Researcher: The target is a PEP-CTERM protein-sorting domain-containing protein from Sulfuricaulis: MPASAATVYTNDFQGTIGSEWSDTSVASAPNPDYAGTRLFLGEFGNETVSLSLNGLPAHGFTTVSFSLYLIRSWDGNDTTQVNGDPLGPDTWSLGVAGGSTLLSATFSNGNPAGQSYAPSPGAPSCNTGYNAVYPAGTYNPMTGAAECYSLGYTFTDPVNNRPEEWMDSVYNLSFTFAHNSSDLVLNFSASGLQGLADESWGLDNMQVAVAPVPVPPAVWLFGSGLLGLVGIARRKARAL

The starting design is a 78-residue minibinder: DEEEAFEEAKAEFDNLDKIEQAVVLVMLMEAGYDAKKGEDGEFTEEEFNQVLDDLGVDKELKDNQSQQFRQFLEEARR

Computed backbone of the complex, before any changes:
């Protein structure tokens, strides 16, 4: 399939970062195992950071993939008041300018109020010491994270006051959406944070690809018949 | 011949690269939702996740597509 999927932007933030980004700040993960080599776009607080791409080749769909770094004490759903200000909700969002919201969810790096983000209801958390039972729509801290405690960011826990404890998580996210304009603006944002010493975020391993609308051989996959066929095949397999 | 149709569809899907697979899955979630709209019961997260399992998508693709479906349902319910 010529031009079926074409990468139109990549950045691992190890080198040049241009004006396609509204903020070009670069940070280095402090975990000594990386020896300063794990650079990323960030650290960011309560702000929107935009990626603007122009002159895209003709396409019908766009896929954006990246790593999301959530740093220090993200409080998820916790609305407890401290000095008249709520701790959370600590929300991270991604949207297409002039288009849809691709994600809006809360994230917790350990606050027992939990988070609204999970890839699926039963998704595991890499925070293995946590097993609270939550109502529908609320999940354990770090549910769906690809890495926990790996970036080397310390935070003083107000309860036990241990500054050497690492508190961070990494999510590998990908979003595919209908899009056919030659211009694309993606808005990455957070809200509810208290300041960079308490919560921050960053982006890494950014990739944007475009693809045409699939042609007839894929028709088998799109019809209501495919949903029926998968259901029938699954029922037959389970009946054994 | 349902089993033959499924095997043929899965073979076609398996020949796609991951971005093409993601595009097909996004179209499938919308088509599945539209097909079940007005029926008794909405196209559910559980049903879509079962489709992902039956197609054998890798863990990262499954996680991202499952999350996208949840966001899709929230938007559709508004």
């Amino acid at each position: 399939m010529p031009a079926s999927a074409a990468t139109v932007y990549t950045n691992d933030f190890q080198g040049t970062i241009g004006s396609e980004w509204s903020d070009t700040s670069v940070a280095s993960a402090p975990n000594p195992d990386y020896a300063g080599t794990r650079l990323f776009l960030g650290e960011f607080g309560n702000e929107t950071v935009s990626l603007s791409l122009n002159g895209l080749p003709a396409h019908g769909f766009t896929t954006v993939s990246f790593s999301l770094y959530l740093i220090r004490s993200w409080d998820g759903n916790d609305t407890t008041q401290v000095n008249g200000d709520p701790l959370g909700p600590d929300t991270w969002s991604l949207g297409v300018a002039g288009g849809s919201t691709l994600l809006s969810a809360t994230f917790s790096n350990g606050n027992p109020a939990g988070q609204s983000y999970a890839p699926s209801p039963g998704a595991p958390s890499c925070n293995t010491g946590y097993n609270a039972v939550y109502p529908a729509g609320t999940y354990n801290p770090m549910t769906g994270a690809a890495e926990c405690y790996s970036l080397g960011y310390t935070f003083t826990d107000p309860v036990n006051n241990r500054p050497e404890e690492w508190m961070d998580s990494v999510y590998n996210l990908s979003f595919t959406f209908a899009h056919n304009s030659s211009d694309l603006v993606l808005n990455f944002s957070a809200s509810g944070l208290q300041g960079l010493a308490d919560e921050s975020w960053g982006l890494d391993n950014m990739q944007v690809a475009v693809a045409p609308v699939p042609v007839p051989p894929a028709v088998w996959l799109f019809g209501s018949g495919l949903l029926g066929l998968v259901g029938i095949a699954r029922r037959k397999a389970r009946a054994l | 011949d349902e089993e033959e149709a499924f095997e043929e569809a899965k073979a076609e899907f398996d020949n796609l690269d991951k971005i093409e697979q993601a595009v097909v899955l996004v179209m499938l979630m919308e088509a599945g939702y539209d097909a079940k709209k007005g029926e008794d019961g909405e196209f559910t997260e559980e049903e879509f996740n079962q489709v992902l399992d039956d197609l054998g998508v890798d863990k990262e693709l499954k996680d991202n597509q499952s999350q996208q479906f949840r966001q899709f349902l929230e938007e559709a319910r508004r």

Where does it sit?

Modeller: Binder helix 4 lies against the target's loop from Tyr117 to Pro121 and its strand from Ser174 to Thr176. Helix 2 meets target Phe61, Thr176 and Pro214 and, with helix 1, a hydrophobic helical stretch that includes Phe222, Leu226 and Ile232. Every structure and change in binding here is computed rather than measured.

Researcher: The first round edits the binder with F13Y and E45G. Phe13 in helix 1 has no steady contact, and Glu45 in helix 3 rests on target Pro121. Is the variant predicted to bind worse?

Modeller: Yes, worse, so the start remains the working design. Tyr13 only grazes target Phe222, Gly45 leaves Pro121, and binder Asn64 loses a hydrogen bond. Glycine's flexibility may weaken helix 3, but either edit could be responsible.

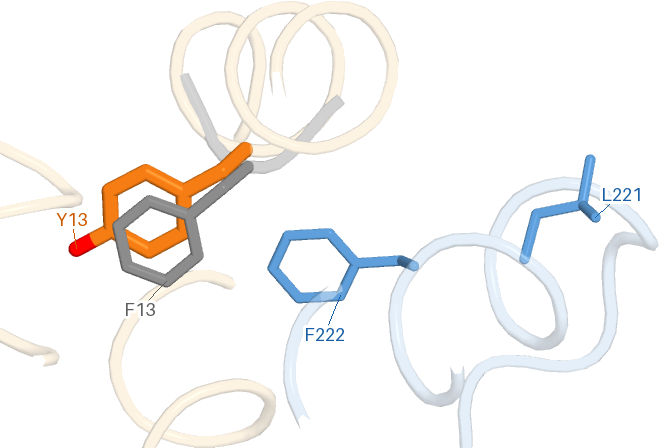
F13Y near target Leu221 and Phe222, with the old side chain gray, the new one orange and target residues blue. Each close-up shows one of several predicted models, with close polar atoms joined by dashes; the description keeps to bonds found in a majority of the models.

Researcher: Next are A9P and N64V. Ala9 in helix 1 has no steady contact, while Asn64 in helix 4 touches target Leu173 and hydrogen-bonds to the Ser174 backbone. Could these tighten the modelled hold?

Modeller: No, it loosens. The pose shifts, Pro9 meets target Trp220, and Val64 touches Ser174 without the bond. Proline disrupts helices and valine's side chain cannot hydrogen-bond, so both are plausible costs.

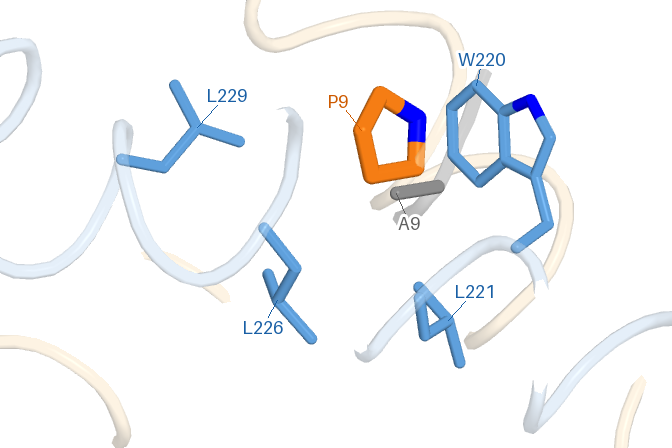
A9P with target Trp220, Leu221, Leu226 and Leu229.

Researcher: Arg70 in helix 4 bonds to the backbone of target Ala118 and leans on Ser120. Is R70K a predicted improvement or regression?

Modeller: Neither; it performs on par, and Arg70 stays. Lys70 only brushes target Ser116, Ala118 and Tyr139. The arginine's bond may be dispensable, or offset by new contacts from binder helices 1 and 3.

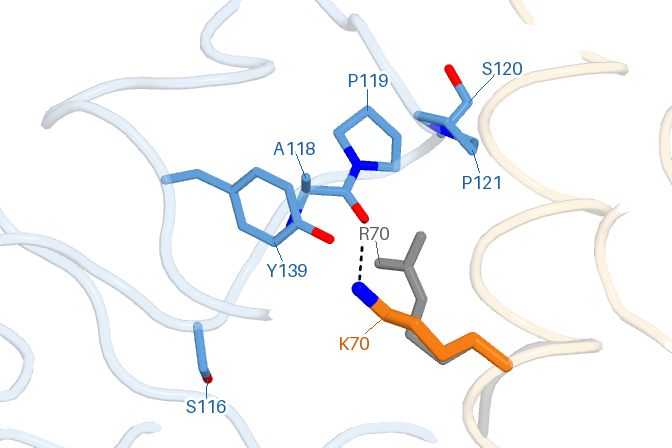
R70K beside target Ser116, Ala118, Ser120 and Tyr139.

Researcher: A22V and L28I both fall in helix 2, where Ala22 sits against target Thr176 and Leu28 against Leu226. Does the variant retain less predicted affinity?

Modeller: Yes, far less. No reliable bound arrangement emerges, so there are no contacts to interpret. Both new side chains branch close to the backbone, which might crowd or strain the helix.

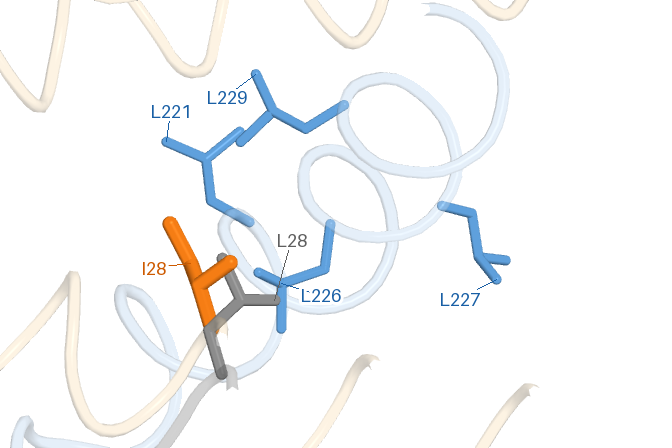
L28I with target Leu221, Leu226, Leu227 and Leu229.

Researcher: Now A9L and V26Q. Ala9 is free of the target, and Val26 in helix 2 contacts its Thr176. Which way does computed binding move?

Modeller: Downward, although Leu9 reaches target Leu229 and Gln26 still touches Thr176. Position 26 may prefer a compact nonpolar side chain, but the contacts don't explain the drop.

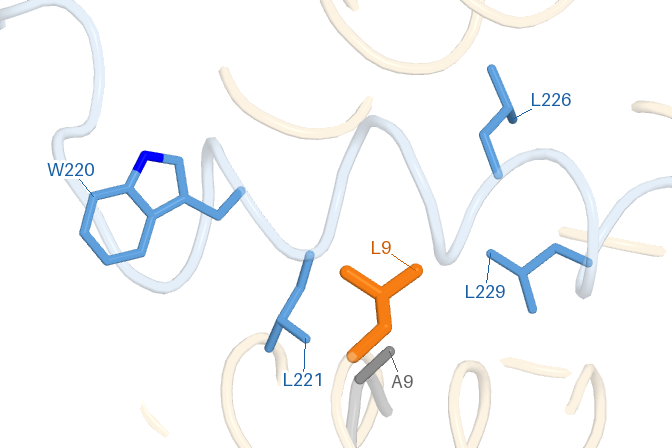
A9L among target Trp220, Leu221, Leu226 and Leu229.

Researcher: A5L changes a helix 1 alanine with no steady contact, and E45D shortens the glutamate on target Pro121. Is binding expected to be worse?

Modeller: No, it is equivalent, and neither is kept. Leu5 skims target Ser224 and Gly225, and Asp45 skims Pro121. Helix 4 gains bonds to that loop without net benefit. Close contact from position 45 seems optional.

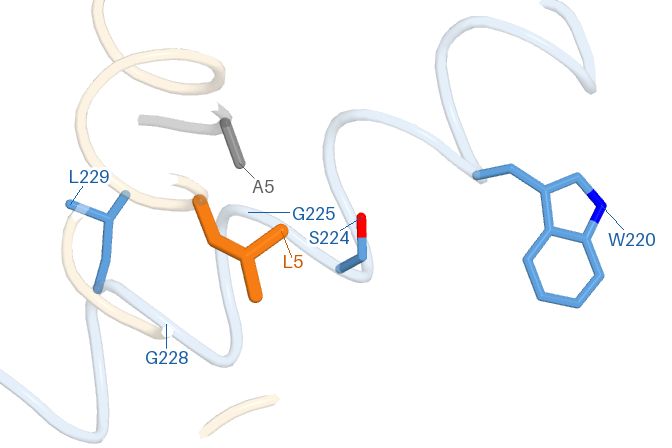
A5L near target Ser224, Gly225 and Leu229.

Researcher: D63E and Q68M are in helix 4. Asp63 lies on target Pro119, while Gln68 lies on Phe175 and bonds to the Thr176 backbone. Could the predicted hold tighten?

Modeller: No, it is looser. Glu63 keeps Pro119, and Met68 touches Phe175 and Thr176 but loses the bond. Methionine cannot replace an amide as a partner for the strand's backbone, a likely cost, though D63E may contribute.

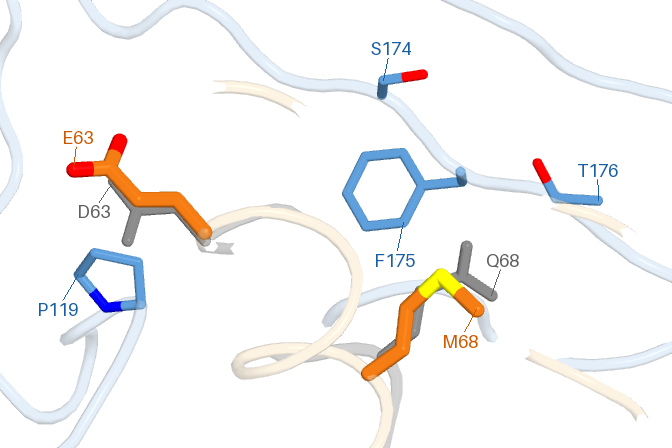
Q68M and D63E with target Pro119, Ser174, Phe175 and Thr176.

Researcher: Then come N64Q and Q67V. Asn64 has its bond to target Ser174. Gln67 contacts target Leu103, Tyr117 and Phe175 and makes a backbone-to-backbone bond with Pro119. Improvement or regression in the prediction?

Modeller: An improvement, and this becomes the working design. Gln64 lies along target Ser174 and Phe175 and bonds to Thr176 instead. Val67 settles on Tyr117 and Pro119, without the backbone bond. The longer amide may reach a better partner, and valine may suit the two rings; the credit can't be divided.

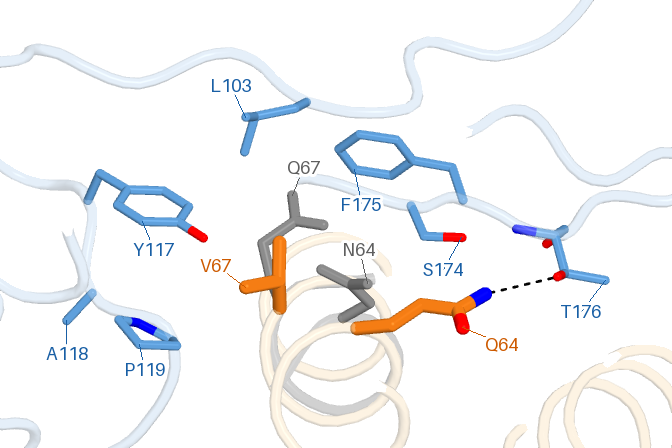
Q67V and N64Q with target Tyr117, Pro119, Ser174, Phe175 and Thr176.

Researcher: On that design, take E39L and Q71W. Glu39 in helix 2 forms a salt bridge with target Arg234, and Gln71 in helix 4 bonds to the Ser104 backbone. Is less affinity predicted?

Modeller: Yes, it retains less. Leu39 loses the bridge. Trp71 spreads over target Thr101 to Ser104 and bonds to the Thr101 backbone instead. The lost bridge or the bulky ring may outweigh that wider coverage.

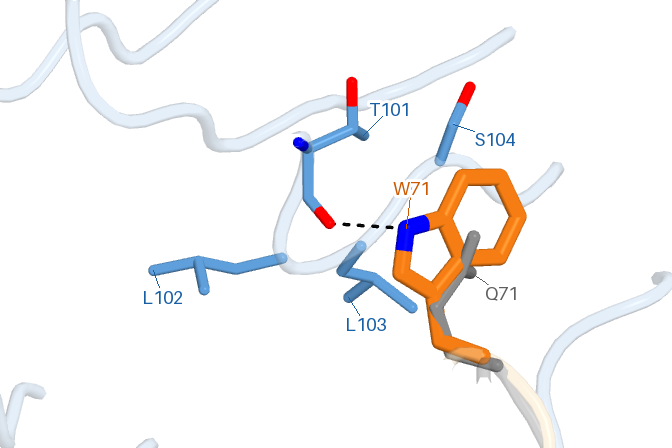
Q71W with target Thr101, Leu102, Leu103 and Ser104.

Researcher: L28A trims the leucine resting on target Leu226. In which direction does it push predicted binding?

Modeller: Nowhere; it stays put, and Leu28 remains. Ala28 has no steady contact, so this hydrophobic pairing appears to matter little. Losing it alone is unlikely to explain the result with A22V and L28I.

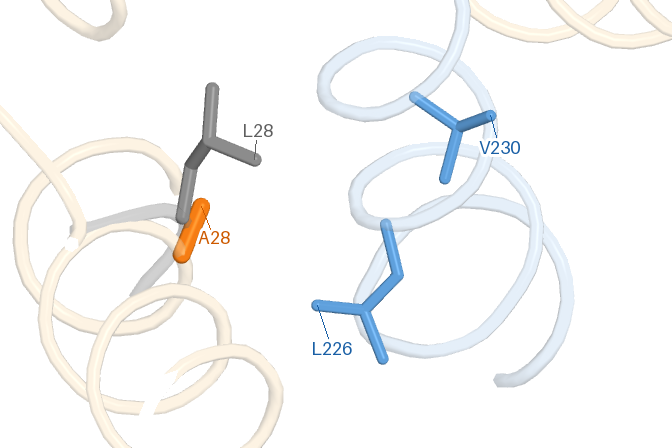
L28A with target Leu226 and Val230.

Researcher: V26Y and G32Y put two tyrosines in helix 2. Val26 touches target Thr176, and Gly32 grazes Val230. Is the modelled binding worse?

Modeller: Yes, far worse. Tyr26 moves to target Phe61 and Phe177, and Tyr32 lies on Val230. The rings find partners but may be too large for the helix to seat well. Neither is tested alone.

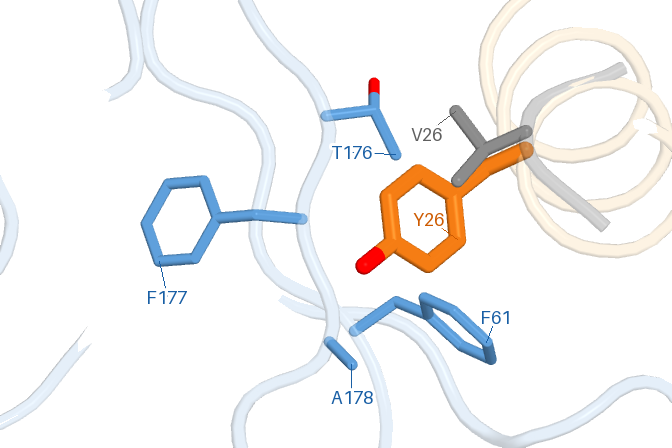
V26Y with target Phe61, Thr176, Phe177 and Ala178.

Researcher: Asn49 in helix 3 just brushes target Pro121. Could N49L give a tighter predicted hold?

Modeller: No, the hold stays similar, and the edit is set aside. Leu49 does rest on Pro121, a reasonable nonpolar match, but perhaps too small a patch to matter here.

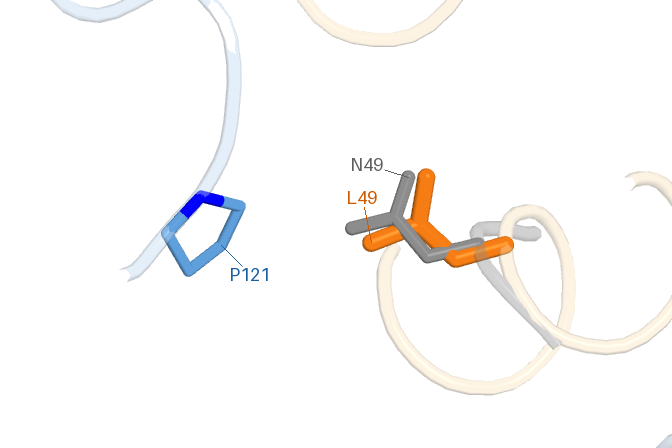
N49L beside target Pro121.

Researcher: Glu75, near the end of helix 4, lightly touches target Thr101. Is E75N an expected improvement or regression?

Modeller: An improvement, and it joins the working design. Asn75 bonds to the Thr101 backbone, and binder Gln71 gains contact with target Thr101 and Leu103. A short neutral amide, able to donate and accept hydrogen bonds, probably fits this loop better than a charged glutamate.

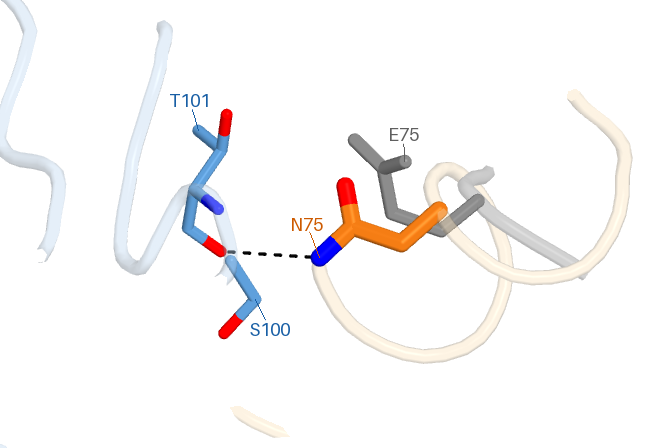
E75N beside target Ser100 and Thr101.

Researcher: E39L returns alone, and Glu39 now has no steady contact. Does the variant retain less computed affinity?

Modeller: No, it retains the same, and Glu39 stays. Leu39 makes no contact either. That casts some suspicion on Q71W in the earlier pair, although Glu39 had a salt bridge to lose then.

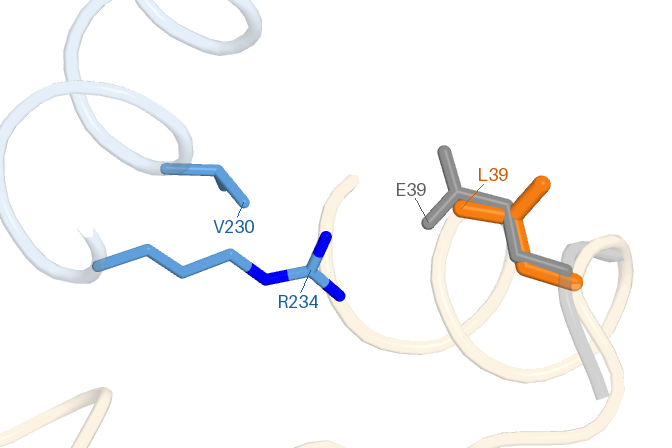
E39L with target Val230 and Arg234.

Researcher: Now N49L comes with Q65M. Asn49 still grazes target Pro121, and Gln65 in helix 4 has no steady contact. Which way does predicted binding go?

Modeller: Upward, and both enter the working design. Leu49 rests on Pro121 and the pose shifts: binder Met27 meets target Trp220, Asp63 bonds to target Ser120, and Ser66 to the Pro119 backbone. Met65 makes no steady contact. Since N49L alone was neutral on an earlier design, methionine may help indirectly, perhaps by steadying the binder, but its role isn't isolated.

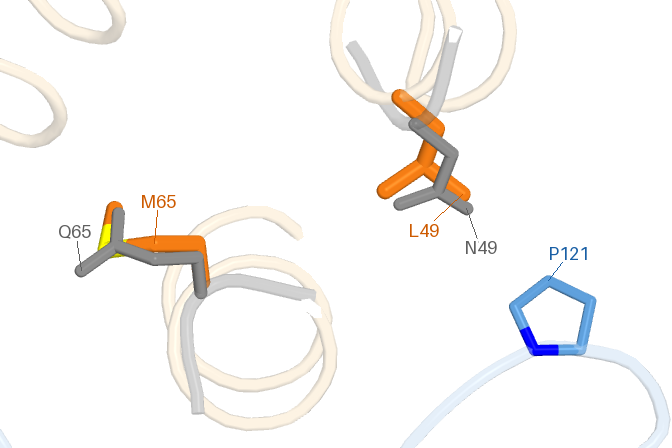
N49L and Q65M, with target Pro121.

Researcher: Glu46 in helix 3 has no lasting contact with the target. Is E46A predicted to bind worse?

Modeller: No, it is equivalent, and is not kept. Ala46 has no contact either, so this charge probably contributes little.

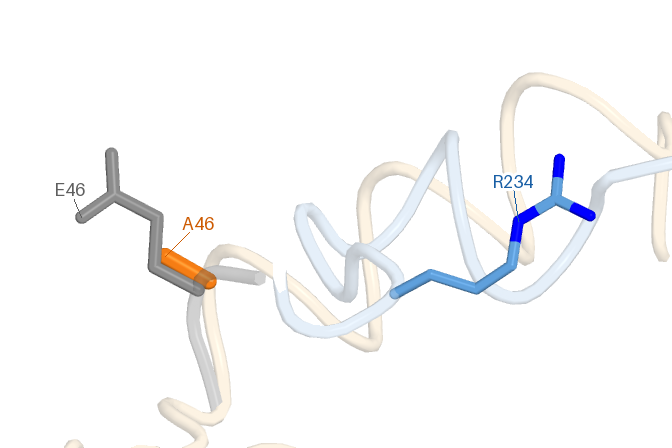
E46A with target Arg234.

Researcher: V67Q and N75E restore two starting residues. Val67 sits on target Tyr117 and Pro119, and Asn75 bonds to the Thr101 backbone. Could the modelled hold tighten?

Modeller: No, it loosens. The pose shifts, and Gln67 bonds to target Tyr117, touches Phe175 and regains its backbone bond with Pro119. Glu75 merely skims Thr101. Losing Asn75 probably hurts, given its benefit alone, so this doesn't prove valine is better at 67.

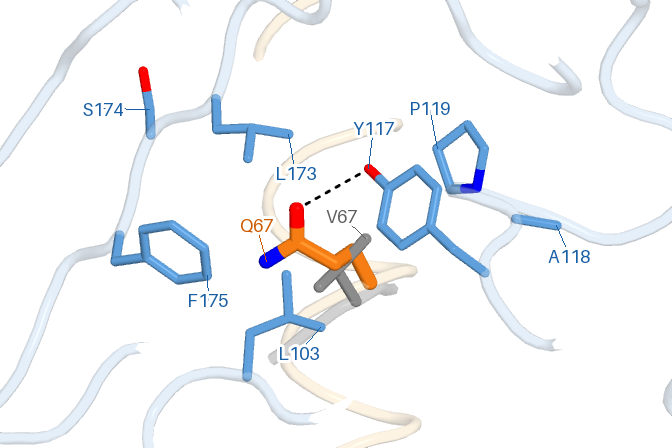
V67Q with target Leu103, Tyr117, Pro119 and Phe175.

Researcher: Which design comes out best?

Modeller: The one carrying N49L, N64Q, Q65M, Q67V and E75N: DEEEAFEEAKAEFDNLDKIEQAVVLVMLMEAGYDAKKGEDGEFTEEEFLQVLDDLGVDKELKDQMSVQFRQFLENARR

It is predicted to bind far better than the start, with a confidently modelled interface.

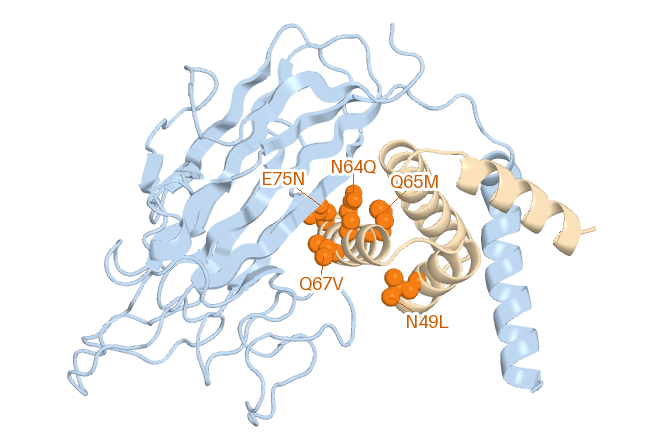
The final complex, with the target pale blue, the binder pale orange and side chains that differ from the start as orange spheres.

Researcher: What does this target want from a binder?

Modeller: The predictions favor neutral amides along helix 4: Gln64 and Gln68 bonding to target Thr176, Gln71 to the Ser104 backbone, and Asn75 to the Thr101 backbone. Only Asn75 shows its benefit in a single edit. At the target's Tyr117 to Pro121 loop, they favor nonpolar binder Val67 and Leu49, with Asp63 and Ser66 supplying hydrogen bonds and Met65 possibly helping indirectly.

In helix 2, they favor keeping compact Ala22 and Val26 against target Thr176, while unedited Val23 and Met27 cover target Phe61 and Pro214. Binder positions 28, 39, 46 and 70 tolerate at least one replacement without gain.

The cautions all come from paired edits: avoid large rings at binder positions 26, 32 and 71, valine at 22 together with isoleucine at 28, new proline or glycine within helices, and nonpolar replacements for the amides at 64 and 68. Wider contact alone does not reliably improve predicted binding.